The target was a zinc-binding protein from Methanoplanus: MTGNYIVTCSGVSSTGKLTTQAVNVFMHRNPGIFDGHFQISKPGITKDKAFLNAGNLLVIDGCSECCALKKLSASGCRDYLHIIATDAGILKRGMEDPNYSEIELLVGEIRNCCRKNL

The starting minibinder was: QHLDSRPLERQRRQLAKLDAEREKYLDMIDAGVRPGEARRKLAALGKEYLKVFKQYFKDRAQYNRQKAALTGSSSAANNN

Structure prediction before any mutation:
């Protein structure tokens, strides 16, 4: 069985930081659903064997600029599931750190996505 | 070099305890059992959870870097 992976935006904005923190909390609470987490800025992500062979790929962008999705699409990447944090009602607040309620809200969106599609 | 996972194990147990308390307060709110108290406790828990989790993630990342250096392995993916 191939593994499942999450890719997050690596931006410095509040919603960019939020994607990483929410995934870290989600994966901590729900071991076994995803086998790993990539930040889109990591060198060589599109050539990584685990990434290329992923069974399910969940892409999480902080905002509608879709930085992670654009980089993956430019590489000719496979199909994926996609979440945009601001579509869930989370506001982009410059470069502020995410607060706990924003983290829990996005964790909930990841859980809902997994329940519908995994 | 030696790797010691005991601090991470303690932090994981602490986070698991906070998660169980979170579920308890959410259940109280859903059931209408002292929901105002449960909401106040949930807010305080949230602050503690974020504090503990930030330290845990930092310590875990350092542990994983030290482990990778000792084994010579590396990956583009972040390990949990």
């Amino acid at each position: 069985m191939t593994g499942n992976y999450i890719v997050t935006c690596s931006g410095v904005s509040s919603t960019g930081k939020l994607t990483t923190q929410a995934v870290n909390v989600f994966m901590h609470r729900n071991p076994g659903i995803f086998d790993g987490h990539f930040q889109i800025s990591k060198p060589g992500i599109t050539k990584d064997k685990a990434f290329l062979n992923a069974g399910n790929l969940l892409v999480i962008d902080g905002c509608s600029e879709c930085c992670a999705l654009k980089k993956l699409s430019a590489s000719g990447c496979r199909d994926y599931l996609h979440i945009i944090a601001t579509d869930a009602g989370i506001l982009k607040r410059g470069m502020e750190d995410p607060n706990y309620s924003e983290i829990e809200l996005l964790v909930g969106e990841i859980r809902n996505c997994c329940r519908k599609n995994l | 070099q030696h790797l010691d996972s005991r601090p991470l194990e303690r932090q994981r147990r602490q986070l698991a305890k906070l998660d169980a308390e979170r579920e308890k307060y959410l259940d109280m709110i859903d059931a209408g059992v002292r929901p105002g108290e449960a909401r106040r406790k949930l807010a305080a828990l949230g602050k503690e959870y974020l504090k503990v989790f930030k330290q845990y993630f930092k310590d875990r990342a350092q542990y994983n870097r030290q482990k990778a250096a000792l084994t010579g392995s590396s990956s583009a993916a972040n390990n949990n």

All structures and outcomes here came from computer predictions, judged where the two proteins met, and none was measured.

We began with R22H. In the binder's first helix, Arg22 formed a salt bridge with target Glu104, close to the like charge of target Arg29. The variant was predicted to bind far more weakly than the starting design, which remained our reference, the best design so far. No reliable binding arrangement emerged. Histidine, shorter and mostly uncharged, probably could not maintain the salt bridge.

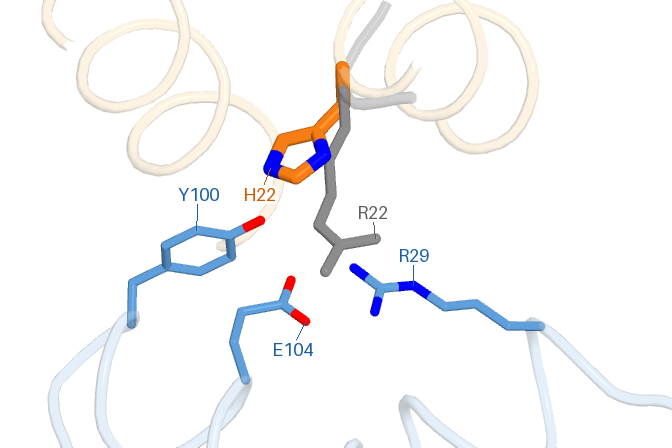
R22H beside target Arg29, Tyr100 and Glu104, with the old side chain in gray, the new one in orange and target residues in blue. Each close-up shows one of several predicted models, with close polar atoms joined by dashes; only those that persist from model to model count as bonds in the text.

Next came Y49F, in the second helix, where Tyr49 rested against target Val25 and Tyr100 and hydrogen-bonded to target Arg29. The substitution enhanced predicted affinity, and this design became the reference. Phe49 kept both packing partners and lost the hydrogen bond. The ring seemed to be the useful part, and the hydroxyl may have cost more to take out of water than its bond repaid.

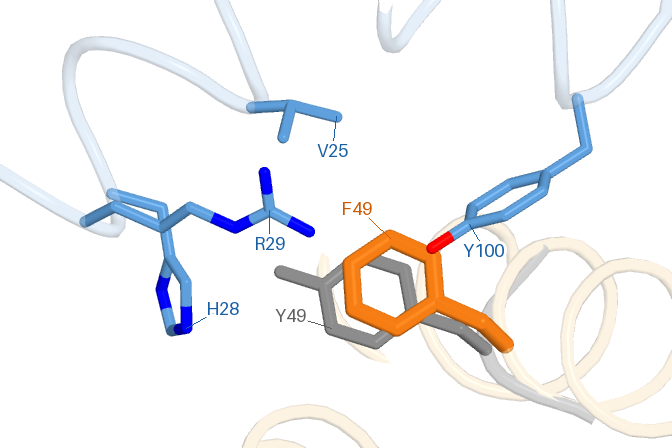
Y49F among target Val25, His28, Arg29 and Tyr100.

The following step, D19Q, changed a first-helix aspartate that formed a salt bridge with target Arg29. With glutamine introduced, the modelled complex was far weaker, and the binder had no dependable placement. An amide can hydrogen-bond to arginine but cannot balance its charge, so the negative charge was probably what mattered.

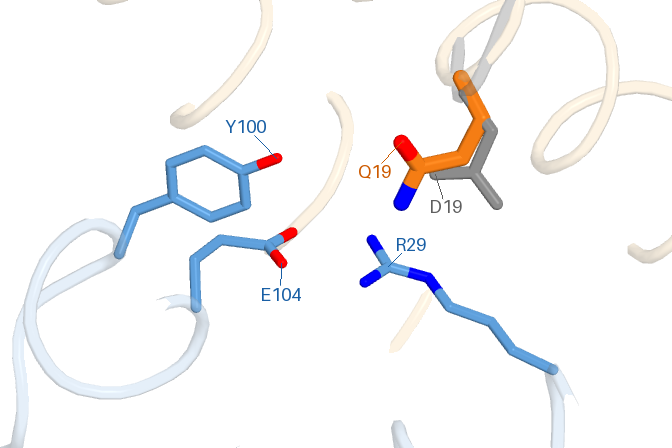
D19Q with target Arg29, Tyr100 and Glu104.

G46A added a methyl group in the second helix, where Gly46 just grazed target Tyr100. The reference was predicted to be the better binder by far, and the variant's contacts could not be assigned. Alanine usually suits a helix better than glycine, so the likelier problem was space: the missing side chain may have let the target's ring come close.

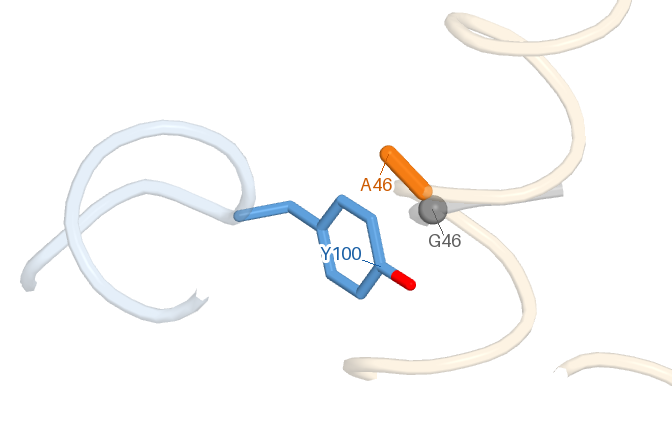
G46A next to target Tyr100.

F49M replaced the binder ring lying against target Val25 and Tyr100. The predicted effect on binding was strongly unfavorable, with no convincing complex. Methionine is hydrophobic too, but its flexible chain presumably made a poor substitute for a flat, rigid aromatic face.

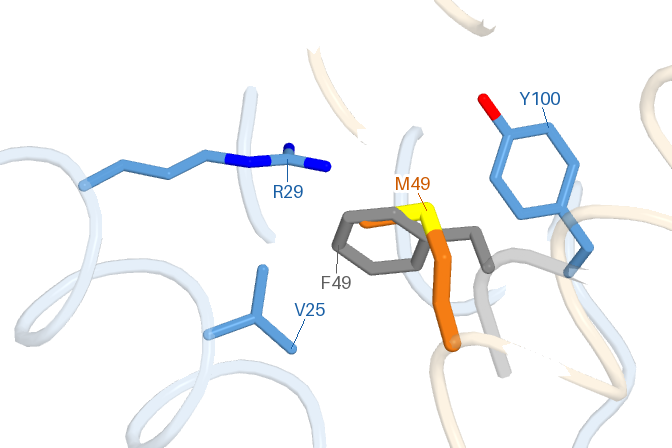
F49M with target Val25, Arg29 and Tyr100.

F49T exchanged that same ring, the partner of target Val25 and Tyr100, for a small polar side chain. Predicted recognition of the target deteriorated sharply, and the binder's position became uncertain. Threonine was probably too short to span the two residues, and its branching near the backbone is also awkward in helices.

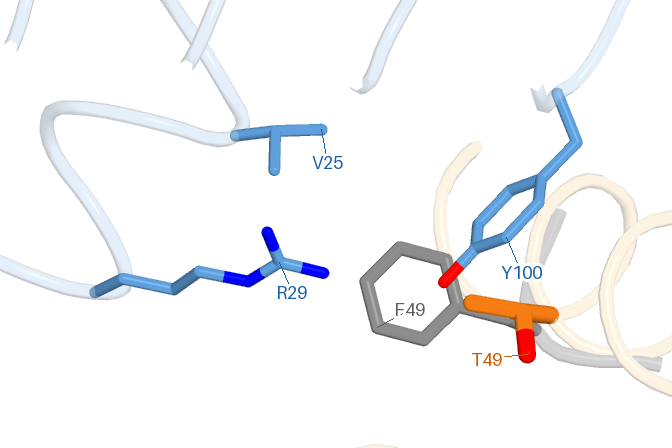
F49T with target Val25, Arg29 and Tyr100.

Then came D19Q/G46W/F53S/N79Y. Binder Asp19 had paired with target Arg29, Gly46 had grazed target Tyr100, and Phe53 had covered target Asn24, Val25 and His28. Asn79, in the binder's tail, had brushed target Gly36, His37 and Phe38. This variant was expected to bind far more weakly than the reference, and it gave no trustworthy arrangement. D19Q had already been damaging alone, so any further harm from a bulky tryptophan or a lost ring could not be separated out.

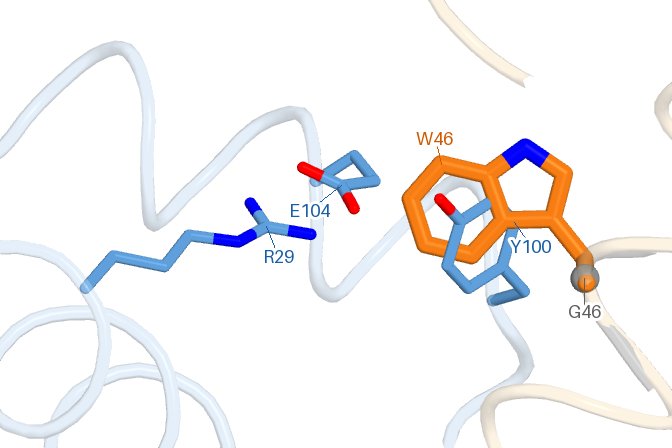
G46W, one of this step's substitutions, with target Arg29, Tyr100 and Glu104.

The next step was R22M/F49Y/L50A/N79Q. In the reference, Arg22 bridged to target Glu104 and also hydrogen-bonded to target Tyr100. Phe49 met target Val25 and Tyr100, Leu50 leaned on target Tyr100 and Ile103, and Asn79 made only glancing contact. Together the substitutions greatly reduced predicted affinity, leaving no clear interface. They removed a charge, restored a hydroxyl and shrank a hydrophobic side chain, any of which might have contributed.

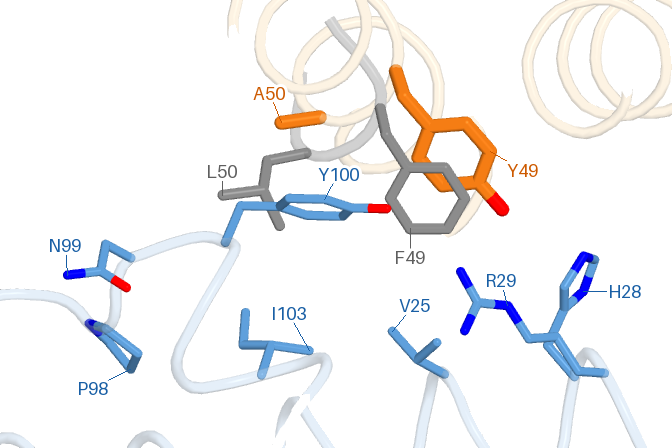
F49Y and L50A with target Val25, His28, Arg29, Pro98, Asn99, Tyr100 and Ile103.

R22E reversed the charge of the binder residue that reached target Glu104 and Tyr100. With glutamate there, the computed complex was much weaker and had no settled geometry. An acid might in principle have paired with nearby target Arg29, but the result suggested that this position answered mainly to Glu104, which would repel it.

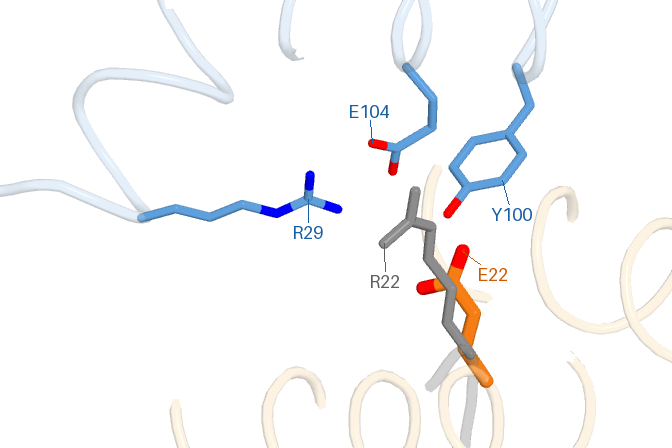
R22E with target Arg29, Tyr100 and Glu104.

L50A, now on its own, trimmed the second-helix leucine that sat against target Tyr100 and Ile103. The reference remained much the better binder in the prediction, and the variant could not be placed with confidence. Alanine favors helices, so the likely loss was the hydrophobic bulk covering those two residues.

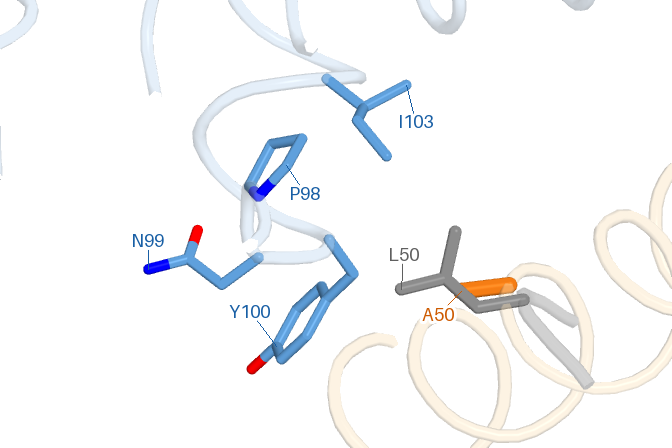
L50A with target Pro98, Asn99, Tyr100 and Ile103.

L15S took us to the first helix, where Leu15 only lightly touched target His28. The computed effect on binding was strongly unfavorable, and no credible complex appeared. So faint a contact did not explain so large a change. Leucine may instead have stabilized its helix or helped hold the binder's helices together.

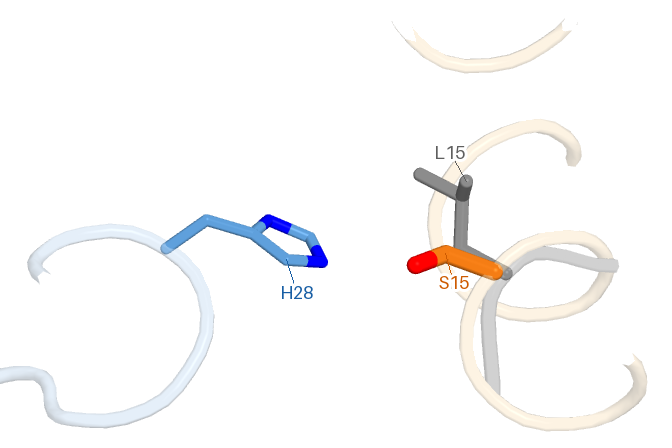
L15S next to target His28.

L15T put threonine in place of the same leucine at the edge of target His28. Predicted recognition again deteriorated severely, without a defined binding position. Threonine's extra methyl group offered no rescue, which fitted the idea that small polar residues could not play leucine's supporting role.

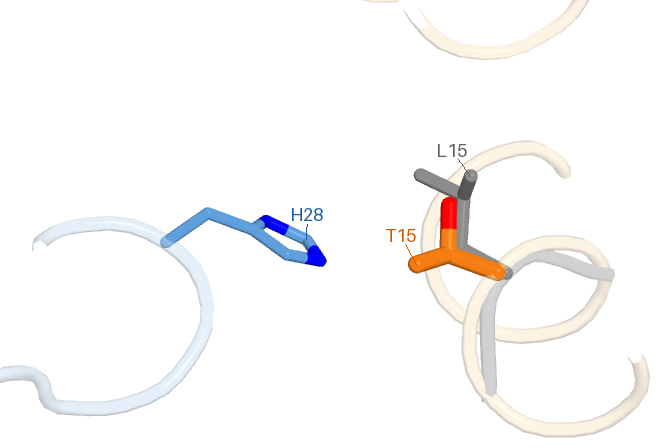
L15T next to target His28.

F49V swapped the binder ring on target Val25 and Tyr100 for a compact hydrocarbon. This design was predicted to bind far more weakly than the reference, and its contacts were unresolved. Valine has roughly threonine's shape without the hydroxyl, so polarity alone could not account for these losses. Taken with methionine, the results pointed to a need for an aromatic ring.

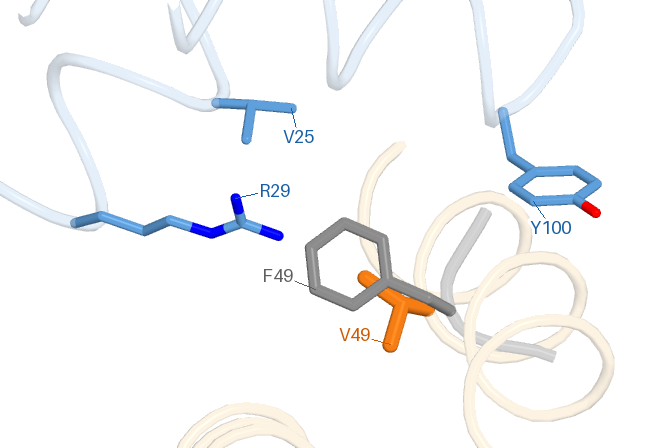
F49V with target Val25, Arg29 and Tyr100.

L15W/R22Q/G46A/K54F changed both helices. Binder Arg22 had engaged target Glu104 and Tyr100, while the other contacts were light: Leu15 with target His28, Gly46 with target Tyr100, and Lys54 with target Gln21 and Asp97. The set reduced modelled affinity steeply and yielded no reliable complex. G46A had done that alone, and losing the charge at position 22 may have added to it, so we learned little about the two new rings.

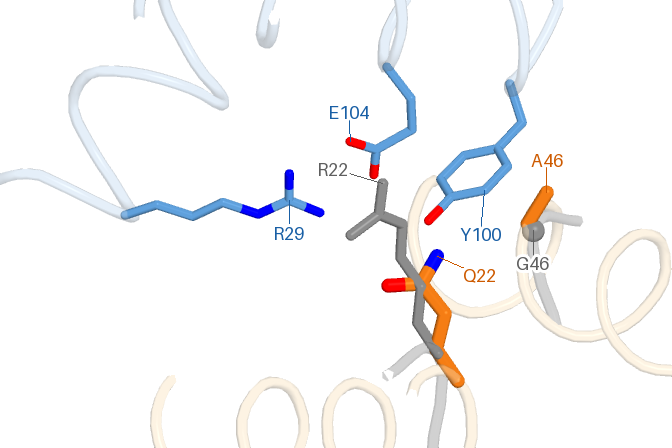
R22Q and G46A with target Arg29, Tyr100 and Glu104.

G46N/L50V/F53A/F57V ran along the second helix. Gly46 had skimmed target Tyr100, Leu50 had met target Tyr100 and Ile103, Phe53 had covered target Asn24, Val25 and His28, and Phe57 had rested on target Asn24. With these substitutions, the predicted complex was far weaker, and the binder sat differently. Val50 now lay against target Arg78 and Val57 against target Gly3, while Asn46 brushed target Cys77 and Ala53 brushed target Thr2, Asn53, Ala54 and Gly55. Shrinking three hydrophobic side chains while enlarging the glycine probably erased the shape that matched the original site.

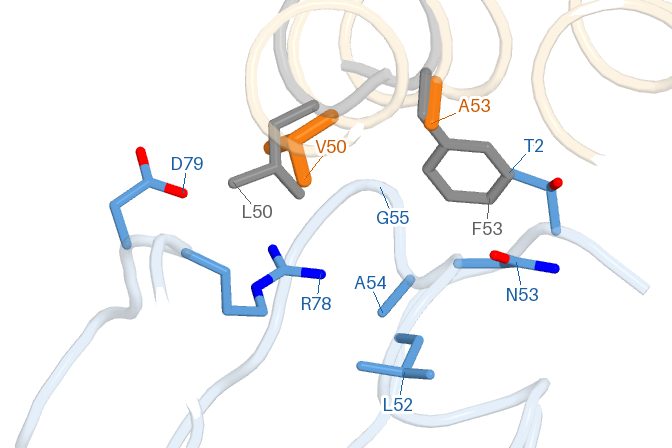
F53A and L50V with target Thr2, Leu52, Asn53, Ala54, Gly55, Arg78 and Asp79.

G46F placed a ring where the binder's glycine had just reached target Tyr100. The reference was expected to stay the better binder by a wide margin, and the variant found no convincing placement. One could imagine the two rings stacking, but a spot that seemed too tight for alanine presumably had no room for phenylalanine.

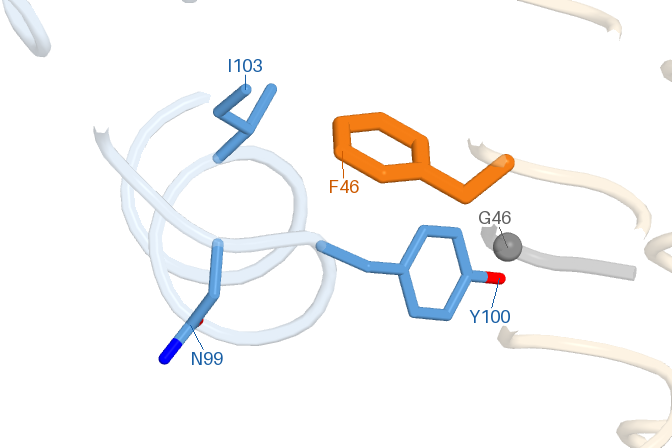
G46F with target Asn99, Tyr100 and Ile103.

F53Y added a hydroxyl to the binder ring lying across target Asn24, Val25 and His28. The predicted effect on binding was heavily unfavorable, with no dependable contacts to inspect. The ring may have fitted so closely against the target helix that a hydroxyl either clashed or was buried without a partner.

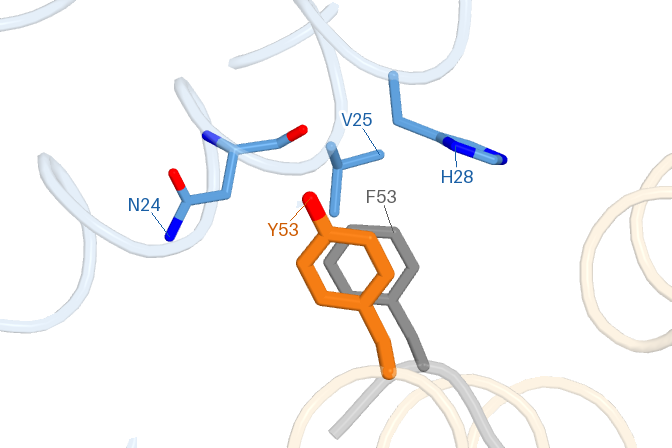
F53Y with target Asn24, Val25 and His28.

R22K changed the arginine that lay against target Glu104, formed a salt bridge with it and hydrogen-bonded to target Tyr100. Predicted recognition improved, and this design, still carrying Y49F, became the reference. Lys22 kept the salt bridge and stayed near target Arg29, but lost the packing and the hydrogen bond. A positive charge on a long side chain thus appeared to be the requirement. The contacts did not show why lysine surpassed arginine, though its smaller tip may have fitted more easily beside Arg29.

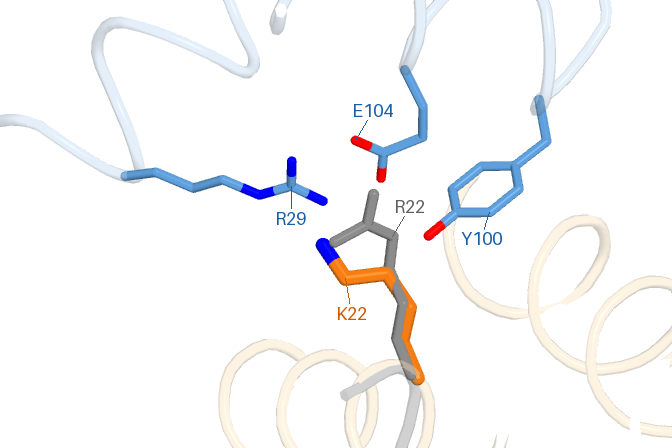
R22K with target Arg29, Tyr100 and Glu104.

Then came K51R/F57Q/Q66R/N80I. Binder Phe57 had rested on target Asn24, whereas Lys51 and Gln66 in the second helix and Asn80 in the tail had no consistent target contact. The variant was predicted to bind more strongly than the reference and replaced it. Gln57 only brushed Asn24, and the other new residues still made no lasting contact, so the interface did not explain the gain. An effect on the binder's own structure was possible, but no single substitution could be credited.

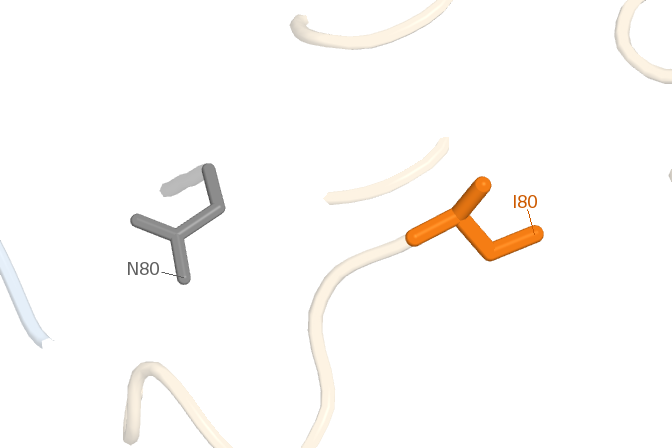
N80I, with no target residue near enough to be drawn.

That design, carrying R22K/Y49F/K51R/F57Q/Q66R/N80I, was the best overall, with a confidently modelled interface and far better predicted binding than the start. Its sequence was: QHLDSRPLERQRRQLAKLDAEKEKYLDMIDAGVRPGEARRKLAALGKEFLRVFKQYQKDRAQYNRRKAALTGSSSAANNI

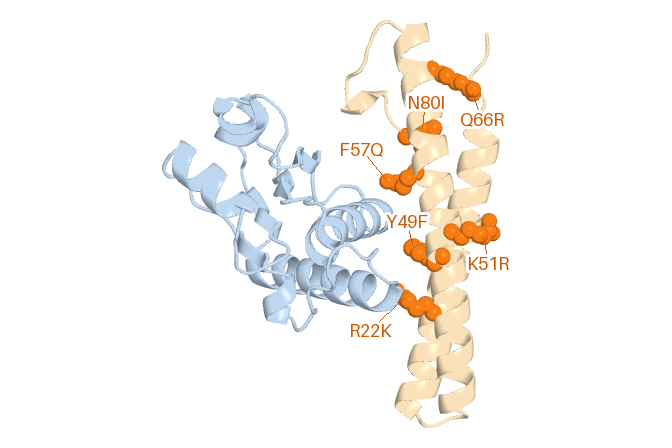
The whole final complex, with the target in pale blue, the binder in pale orange and side chains that differ from the start as orange spheres.

So what did this target want from a binder? On the first helix, the predictions favored two complementary charges: Asp19 facing target Arg29, and a long positive side chain at position 22 facing target Glu104, with lysine ahead of arginine.

On the second helix, they favored a closely fitted hydrophobic face. Phe49 spanned target Val25 and Tyr100, Leu50 covered target Tyr100 and Ile103, and Phe53 lay across target Asn24, Val25 and His28, while Gly46 apparently left room for target Tyr100. Binder Leu45 and Tyr56 also rested on target Tyr100 and His28 respectively, though neither was varied. The ring at position 57 could be given up, at least alongside the substitutions that accompanied F57Q.

The predictions argued against neutralizing either charge, reversing the one at position 22, adding a side chain at 46, shortening Leu50, removing the ring at 49 or replacing Leu15 with a small polar residue. At both 49 and 53, they preferred phenylalanine to tyrosine, even where the hydroxyl had offered a hydrogen bond.